# Tracing an antibody interface on a Bradyrhizobium DUF6894 protein

The target is a DUF6894 family protein from Bradyrhizobium, or possibly one domain of it. Its site combines hydrophobic strand and helix residues with acidic loops. Every structure and outcome here is computed, and none has been checked by experiment.

Target: MTRYYFDLRDGDIFIKDAEGLELLDIAEAQIEAAEFLCDMVKDISMREALLPGYPMSVEVRQADQIVLILGFTFPKRS

Starting antibody Fv: VH: EVQLQESGPSLVKPSQTLSLTCSVTGDSGTSRLLSWIRKFPGNKLEYMGYIYSKRYIDYHPSLKSRISITRDTSKNQYYLQLNSVTTEDTATYYCARGNYTYWGQGTSVTVSS VL: DIVLTQSPATLSVTPGDSVSLSCRASQSVEKGLHWYQQKSHESPRLLIKYASDRLSGIPSRFSGSGSGTDFTLSINSVETEDFGMYFCQQGLNLPPTFGGGTKLEIK

A model of the two together, with the target as the first chain:
Amino acid sequence: MTRYYFDLRDGDIFIKDAEGLELLDIAEAQIEAAEFLCDMVKDISMREALLPGYPMSVEVRQADQIVLILGFTFPKRS
Amino acid sequence: EVQLQESGPSLVKPSQTLSLTCSVTGDSGTSRLLSWIRKFPGNKLEYMGYIYSKRYIDYHPSLKSRISITRDTSKNQYYLQLNSVTTEDTATYYCARGNYTYWGQGTSVTVSS
Amino acid sequence: DIVLTQSPATLSVTPGDSVSLSCRASQSVEKGLHWYQQKSHESPRLLIKYASDRLSGIPSRFSGSGSGTDFTLSINSVETEDFGMYFCQQGLNLPPTFGGGTKLEIK
């Protein structure tokens, strides 16, 4: 069991996970990160989703190192 | 457009618990982050805490021992509970959505005997 | 906690004047400094995010500049509807903090 932390990026908001989860390995952490990302996407507004460069990601940390990033961005208009 | 409305008592006695509700209507143009901020007499603004989900909650360190922020997703309502209030908790209380893009109109709370 | 110091505390001007409001952070907040307007009996209104990014619907007479620790909100040709309180806010580091405000009032 290893403790993984799931930081969220939702537009210009960054949320650092202080508690984390005890999980068997990185494969379980991938599943959890995907679930967190889905929850974030369900609440995104159409208006904020149209802003260029809107970041939406879950950054997984282990021992203060990023070990996985799941997410997507909306394309920038140029 | 999202609309936010704070509600609750305007007068609370010292040592009691202050309970406020933020009702959210309309479509949000920002993240679902809901923050509570208060403005003291003298125009000082203070962040109190936020809730993003049951798992992502933060409280200002000075309030951490006596504050609770919760939500009811079925009613789209958010709740602030502040225990053991003193006269120093007299303020106008606001809820705000996202990175403070949308604010409620505020509710004035006086803590007095 | 990051302390934001706004100056001056009060700024008395005549409509048509141009003004600058200062916000200084106790440590670097990079570009993570935001400006709000609050008129009497109203809620705060976000004007400028990330030091210089004016929100849609905010008049072009408002502009922001700065990075690190020193930030300025400029109002070119103040209009009567601009009088009120102005706050800066940082959210780069928890807890988010606000400046003490600058009151813009009619001379």

H: and L: mark the antibody's heavy and light chains, each numbered sequentially; residues without a prefix belong to the target. Each trial mutates the best design so far, the incumbent, and is compared with it.

## The heavy-chain loops around Ile13 and Asp43

Trial 1 makes H:Leu33→Val/H:Asn99→Ala, in CDR-H1 and CDR-H3. Both original side chains rest against the strand residue Ile13. Predicted affinity falls, and the variant has no reliable binding pose. Shortening both may leave Ile13 poorly covered, though their effects cannot be separated.

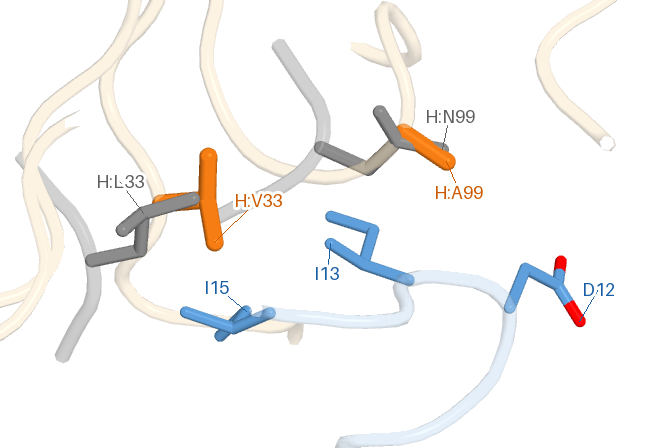
H:Leu33→Val/H:Asn99→Ala near Asp12, Ile13 and Ile15, with old side chains gray, new ones orange and target residues blue. Here and below, any dashes link polar atoms that lie close in one sampled model; the text goes by what most predictions agree on, which may be fewer bonds.

Trial 2 tries H:Ser28→Lys, at a CDR-H1 position with no lasting target contact. There is no clear change in predicted affinity. The lysine only grazes Glu48, probably too loosely for the opposite charges to help.

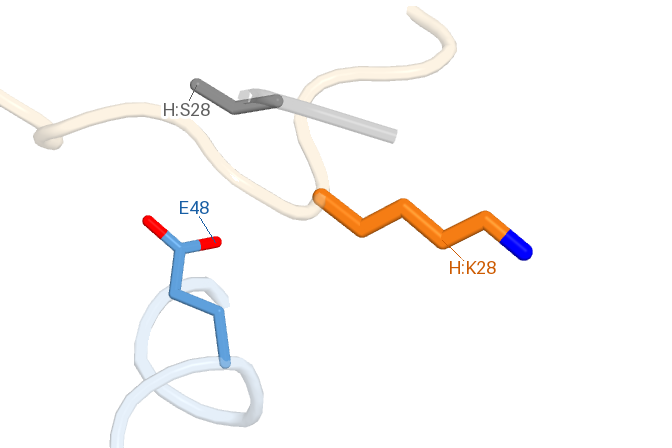
H:Ser28→Lys near Glu48, with the old binder laid onto the new pose.

Trial 3 returns to the leucine against Ile13 with H:Leu33→Phe. Predicted affinity falls sharply, and no convincing pose emerges. Phenylalanine is also hydrophobic, so the likely problem is shape: a broad, rigid ring may not fit where leucine does.

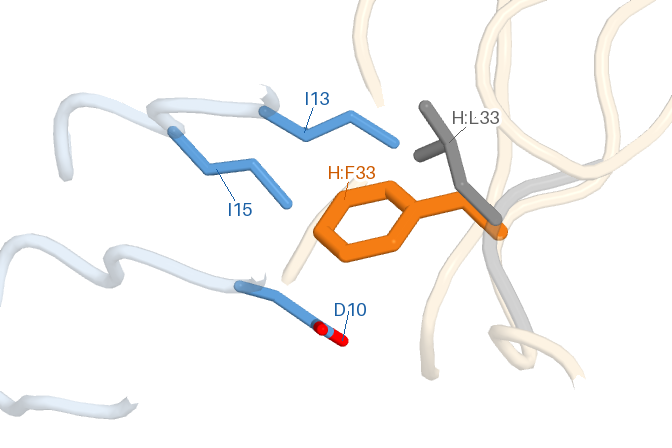
H:Leu33→Phe near Asp10, Ile13 and Ile15, with the variant laid onto the earlier pose.

In trial 4, H:Gly98→Ala adds a methyl group to a CDR-H3 residue that brushes Ile13. The result is a fall in predicted affinity, with the pose uncertain. The methyl may alter the loop's preferred shape, but the contacts offer no explanation.

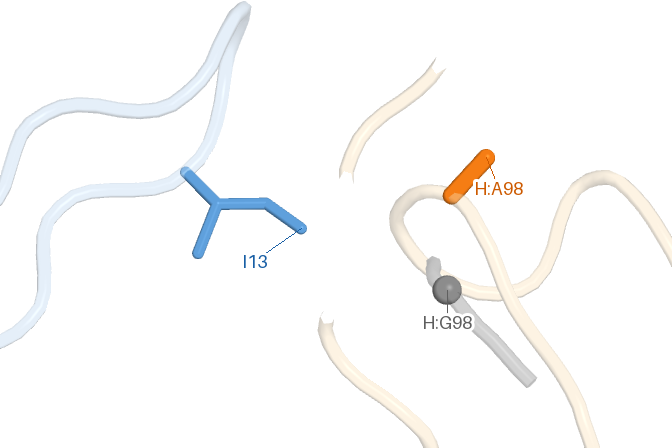
H:Gly98→Ala beside Ile13.

Trial 5 combines H:Leu33→Val/H:Tyr50→Glu, changing the leucine against Ile13 and a CDR-H2 tyrosine against Ile15. Predicted affinity falls steeply, and the antibody cannot be placed with confidence. Glutamate is plausibly a poor partner for isoleucine, although the valine may share responsibility.

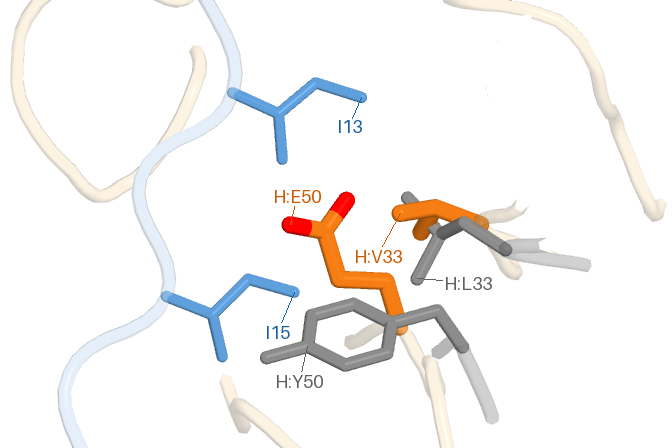
H:Leu33→Val/H:Tyr50→Glu beside Ile13 and Ile15.

Trial 6 makes H:Arg32→Glu/H:Gly98→Pro. The CDR-H1 arginine lies against Asp43 and forms a salt bridge with it, while the glycine skims Ile13. Predicted affinity rises, and this variant becomes the incumbent.

The pose shifts. H:Glu32 makes a backbone hydrogen bond to Asp43, H:Pro98 lightly touches Ser45, and H:Thr30 bonds backbone to backbone with Ile44. H:Tyr52 loses its hydrogen bond to Asp10 but meets Met46, and H:Arg55 gains a salt bridge to Glu19. The new fit apparently outweighs the lost salt bridge. Proline may fix a useful loop shape that alanine does not, but neither mutation can be credited alone.

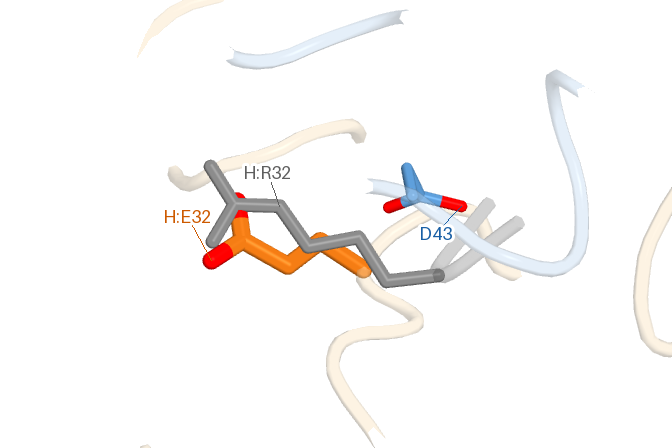
H:Arg32→Glu beside Asp43, with the old binder laid onto the new pose.

## The light chain and CDR-H2 along the strands

Trial 7 introduces L:Leu94→Met in CDR-L3, where the leucine just reaches Phe14. Predicted affinity holds steady, so the incumbent stays. Methionine makes no persistent contact, suggesting that this light touch contributes little.

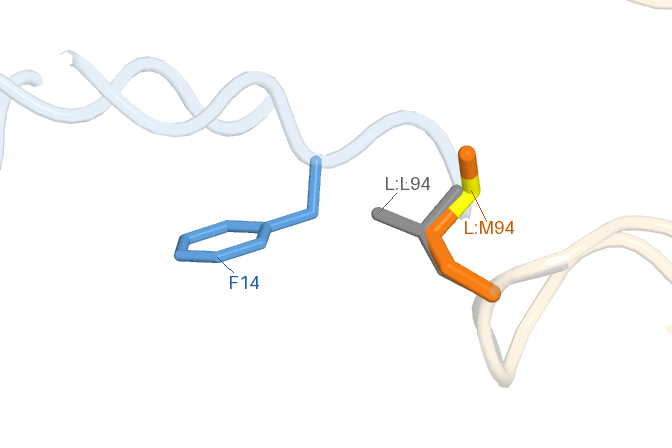
L:Leu94→Met near Phe14.

Trial 8 makes H:Tyr56→His/L:Tyr50→His. H:Tyr56 hydrogen-bonds to the Phe6 backbone and lies against Leu8, Ile15, Lys16, Asp17 and Phe36. L:Tyr50, in CDR-L2, hydrogen-bonds to Asp12 and leans on Asp12 and Leu51. A large fall in predicted affinity follows, with no dependable pose. Histidine is shorter and more polar than tyrosine, so it probably cannot supply the same reach and hydrophobic surface at one or both positions.

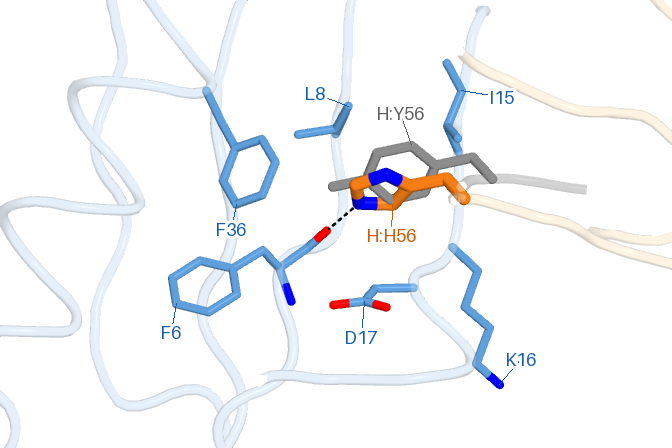
H:Tyr56→His among Phe6, Leu8, Ile15, Lys16, Asp17 and Phe36.

Trial 9 tests H:Arg55→Lys/H:Tyr102→Asn. The CDR-H2 arginine forms salt bridges with Asp17 and Glu19, lies along Glu19 and Phe36, and hydrogen-bonds to the Gly20 backbone. The CDR-H3 tyrosine has no regular target contact. Predicted affinity falls. Lysine keeps the salt bridges and the Phe36 contact, but loses the Gly20 bond and the packing against Glu19. Arginine's flat guanidinium group may therefore offer more than charge, although H:Asn102, still out of contact, could act indirectly.

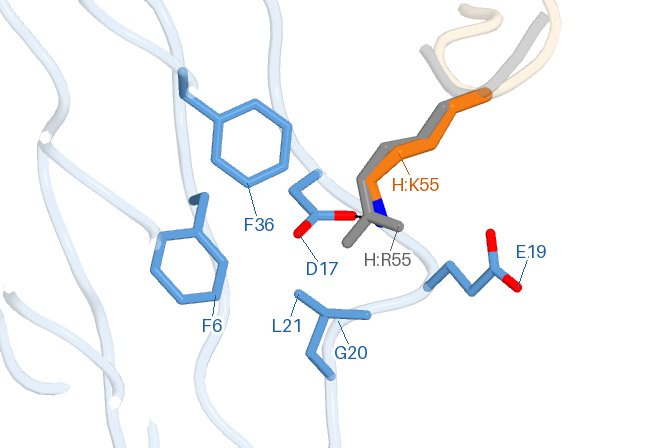
H:Arg55→Lys near Asp17, Glu19, Gly20 and Phe36.

## Around the Asp43–Ser45 loop

Trial 10 pairs H:Ser31→Gly/H:Ser53→Asn. The first serine grazes Asp43 and Ser45; the second, in CDR-H2, does not engage the target. Predicted affinity rises, and both mutations join the incumbent. H:Gly31 now brushes Ile44 as well, while H:Asn53 remains out of contact. H:Arg97 settles against Ser45, and the backbone bond between H:Thr30 and Ile44 disappears. Glycine may let CDR-H1 adjust to the target loop, but these contacts do not establish which mutation helps.

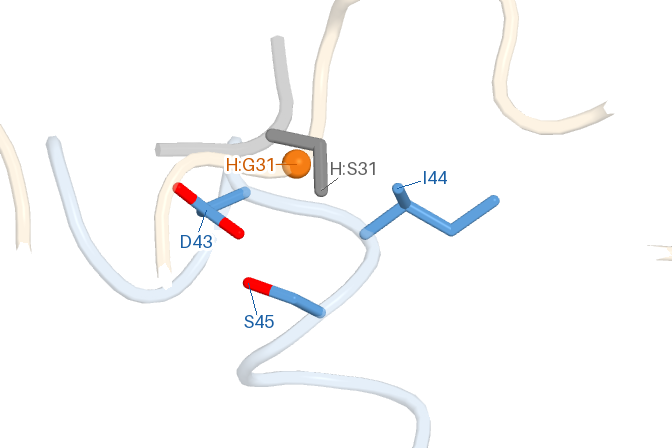
H:Ser31→Gly beside Asp43, Ile44 and Ser45.

Trial 11 makes H:Glu32→Gly. The glutamate has backbone hydrogen bonds to Asp43 and Ser45, and its negative charge sits close to that of Asp43. Predicted affinity falls a long way, and no trustworthy pose remains. Removing a repulsion is evidently not enough. Both arginine and glutamate support a pose here, so a side chain may be needed to steady the loop, especially next to H:Gly31.

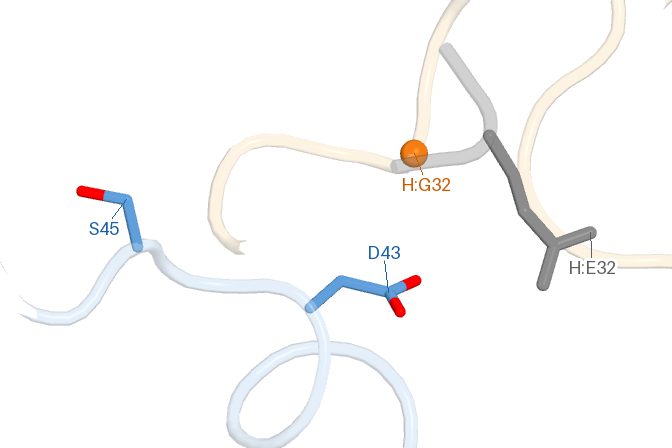
H:Glu32→Gly beside Asp43 and Ser45.

Trial 12 changes CDR-H3 with H:Arg97→Lys/H:Asn99→Ser. The arginine rests on Ser45, while the asparagine hydrogen-bonds to Asp12 and contacts Ile13. This pair lowers predicted affinity. Lysine loses hold of Ser45, and serine only skims Ile13, without the Asp12 bond. H:Leu33 also loses its backbone bond to Ser45, while L:Leu92 gains one to Asp12. The shorter side chains probably lack the necessary reach, though either could dominate.

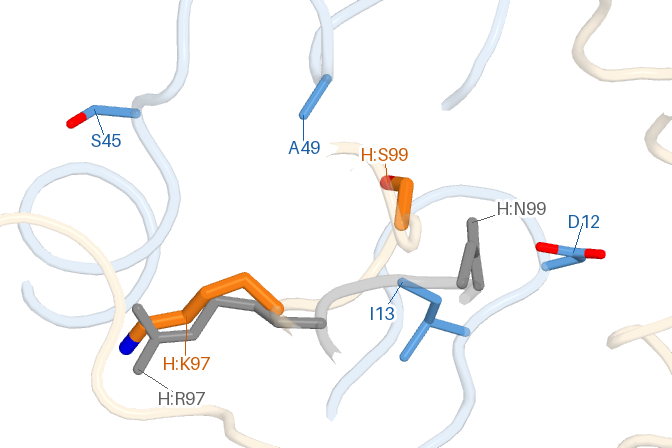
H:Arg97→Lys/H:Asn99→Ser near Asp12, Ile13, Ser45 and Ala49.

In trial 13, H:Thr30→Arg replaces a CDR-H1 residue in slight contact with Asp43 and Ile44. Predicted affinity falls heavily, leaving no credible pose. Arginine could in principle pair with Asp43, but it may be too bulky this close to the target loop.

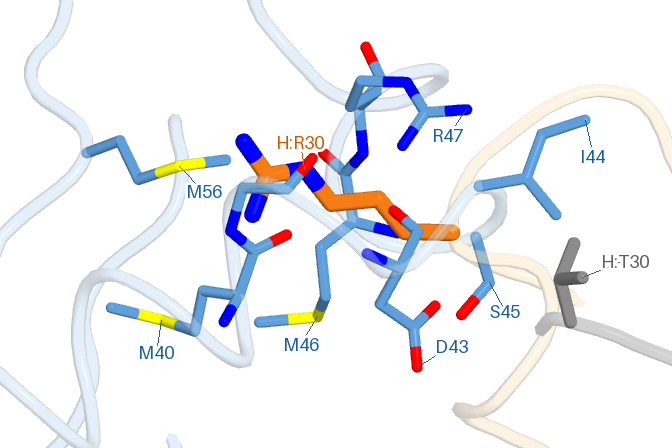
H:Thr30→Arg near Met40 and the Asp43–Arg47 stretch, with the variant laid onto the earlier pose.

## CDR-H3 and the interface tyrosines

Trial 14 makes H:Asn99→Gln/L:Tyr50→Ile. The asparagine bonds to Asp12 and touches Ile13. The tyrosine bonds to the Asp12 backbone and lies against Asp12, Leu51 and Tyr54. Predicted affinity stays about level, and neither mutation is kept.

Glutamine preserves the asparagine's contacts and adds Ala49; isoleucine retains Leu51 and Tyr54 but lets go of Asp12. Elsewhere H:Pro98 meets Glu48 and L:Lys49 meets Leu51, while H:Leu33 leaves Ile13, H:Arg55 leaves Leu21, and H:Tyr50 loses its bond to the Lys16 backbone. Gains and losses seem to balance.

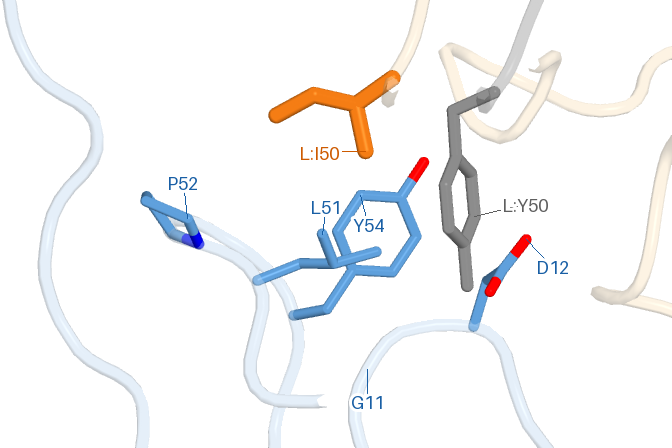
L:Tyr50→Ile near Asp12, Leu51 and Tyr54.

Trial 15 tries H:Tyr52→Phe/H:Tyr56→Met in CDR-H2. H:Tyr52 covers Leu8, Ile15 and Met46. H:Tyr56 bonds to the Phe6 backbone and spans Leu8, Ile15, Lys16, Asp17 and Phe36. The fall in predicted affinity is large, and the model finds no secure pose. Both hydroxyls are gone, along with one ring. Together with trial 8, this suggests that H:Tyr56 matters, although neither trial isolates it.

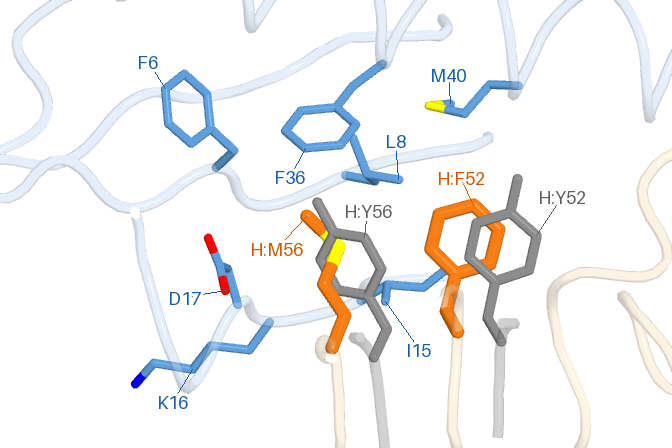
H:Tyr52→Phe/H:Tyr56→Met among Phe6, Leu8, Ile15, Phe36 and Met40.

Trial 16 makes H:Thr101→Glu, at a CDR-H3 position with no stable target contact. Predicted affinity rises, making this the incumbent. The glutamate does not engage the target either, so its contacts cannot explain the gain; an indirect effect on loop shape is possible.

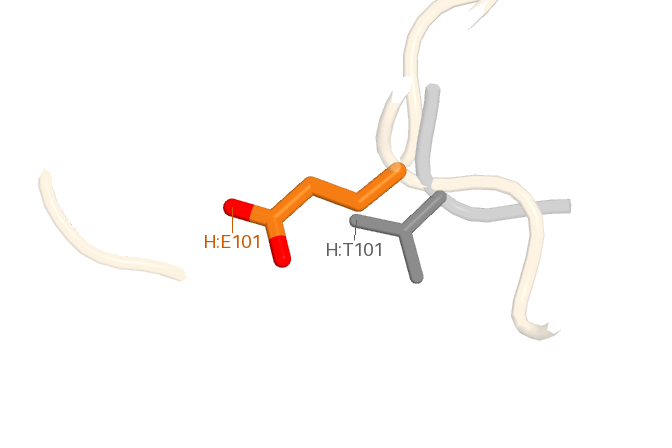
H:Thr101→Glu, with no target residue close enough to draw.

## The complete interface

The best design overall carries H:Ser31→Gly/H:Arg32→Glu/H:Ser53→Asn/H:Gly98→Pro/H:Thr101→Glu. Its predicted affinity is far above that of the starting antibody, although the modelled interface is only moderately confident.

Final design: VH: EVQLQESGPSLVKPSQTLSLTCSVTGDSGTGELLSWIRKFPGNKLEYMGYIYNKRYIDYHPSLKSRISITRDTSKNQYYLQLNSVTTEDTATYYCARPNYEYWGQGTSVTVSS VL: DIVLTQSPATLSVTPGDSVSLSCRASQSVEKGLHWYQQKSHESPRLLIKYASDRLSGIPSRFSGSGSGTDFTLSINSVETEDFGMYFCQQGLNLPPTFGGGTKLEIK

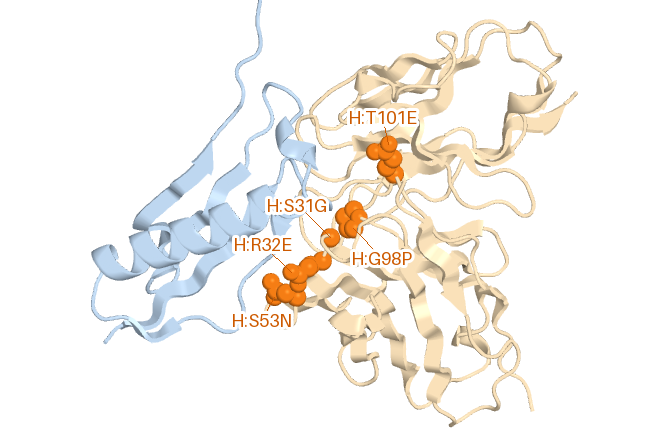
The whole final complex, with the target pale blue, the binder pale orange and side chains that differ from the start as orange spheres.

The predictions favor close hydrophobic cover for Leu8, Ile13 and Ile15, supplied by H:Leu33, H:Pro98 and the tyrosines at H:50, H:52 and H:56. H:Tyr50 and H:Tyr56 also hydrogen-bond to the target backbone. At the acidic edge, arginine appears preferable at H:55, where it joins Asp17, Glu19 and Gly20.

Asp12 and Glu48 are met by polar groups with enough reach: H:Asn99 and L:Tyr50 bond to both, L:His34 bonds to Asp12, and L:Lys49 forms a salt bridge with Glu48. Glutamine at H:99 and isoleucine at L:50 are tolerated together. The Asp43–Ser45 loop seems to reward backbone fit more than opposite charge, with H:Glu32 and H:Leu33 providing hydrogen bonds and H:Arg97 resting alongside.

The predictions argue against arginine at H:30, glycine at H:32, phenylalanine at H:33 and alanine at H:98. Less certainly, because these mutations came in pairs, they also discourage shortening H:33, H:55, H:97 or H:99, or replacing the CDR-H2 tyrosines.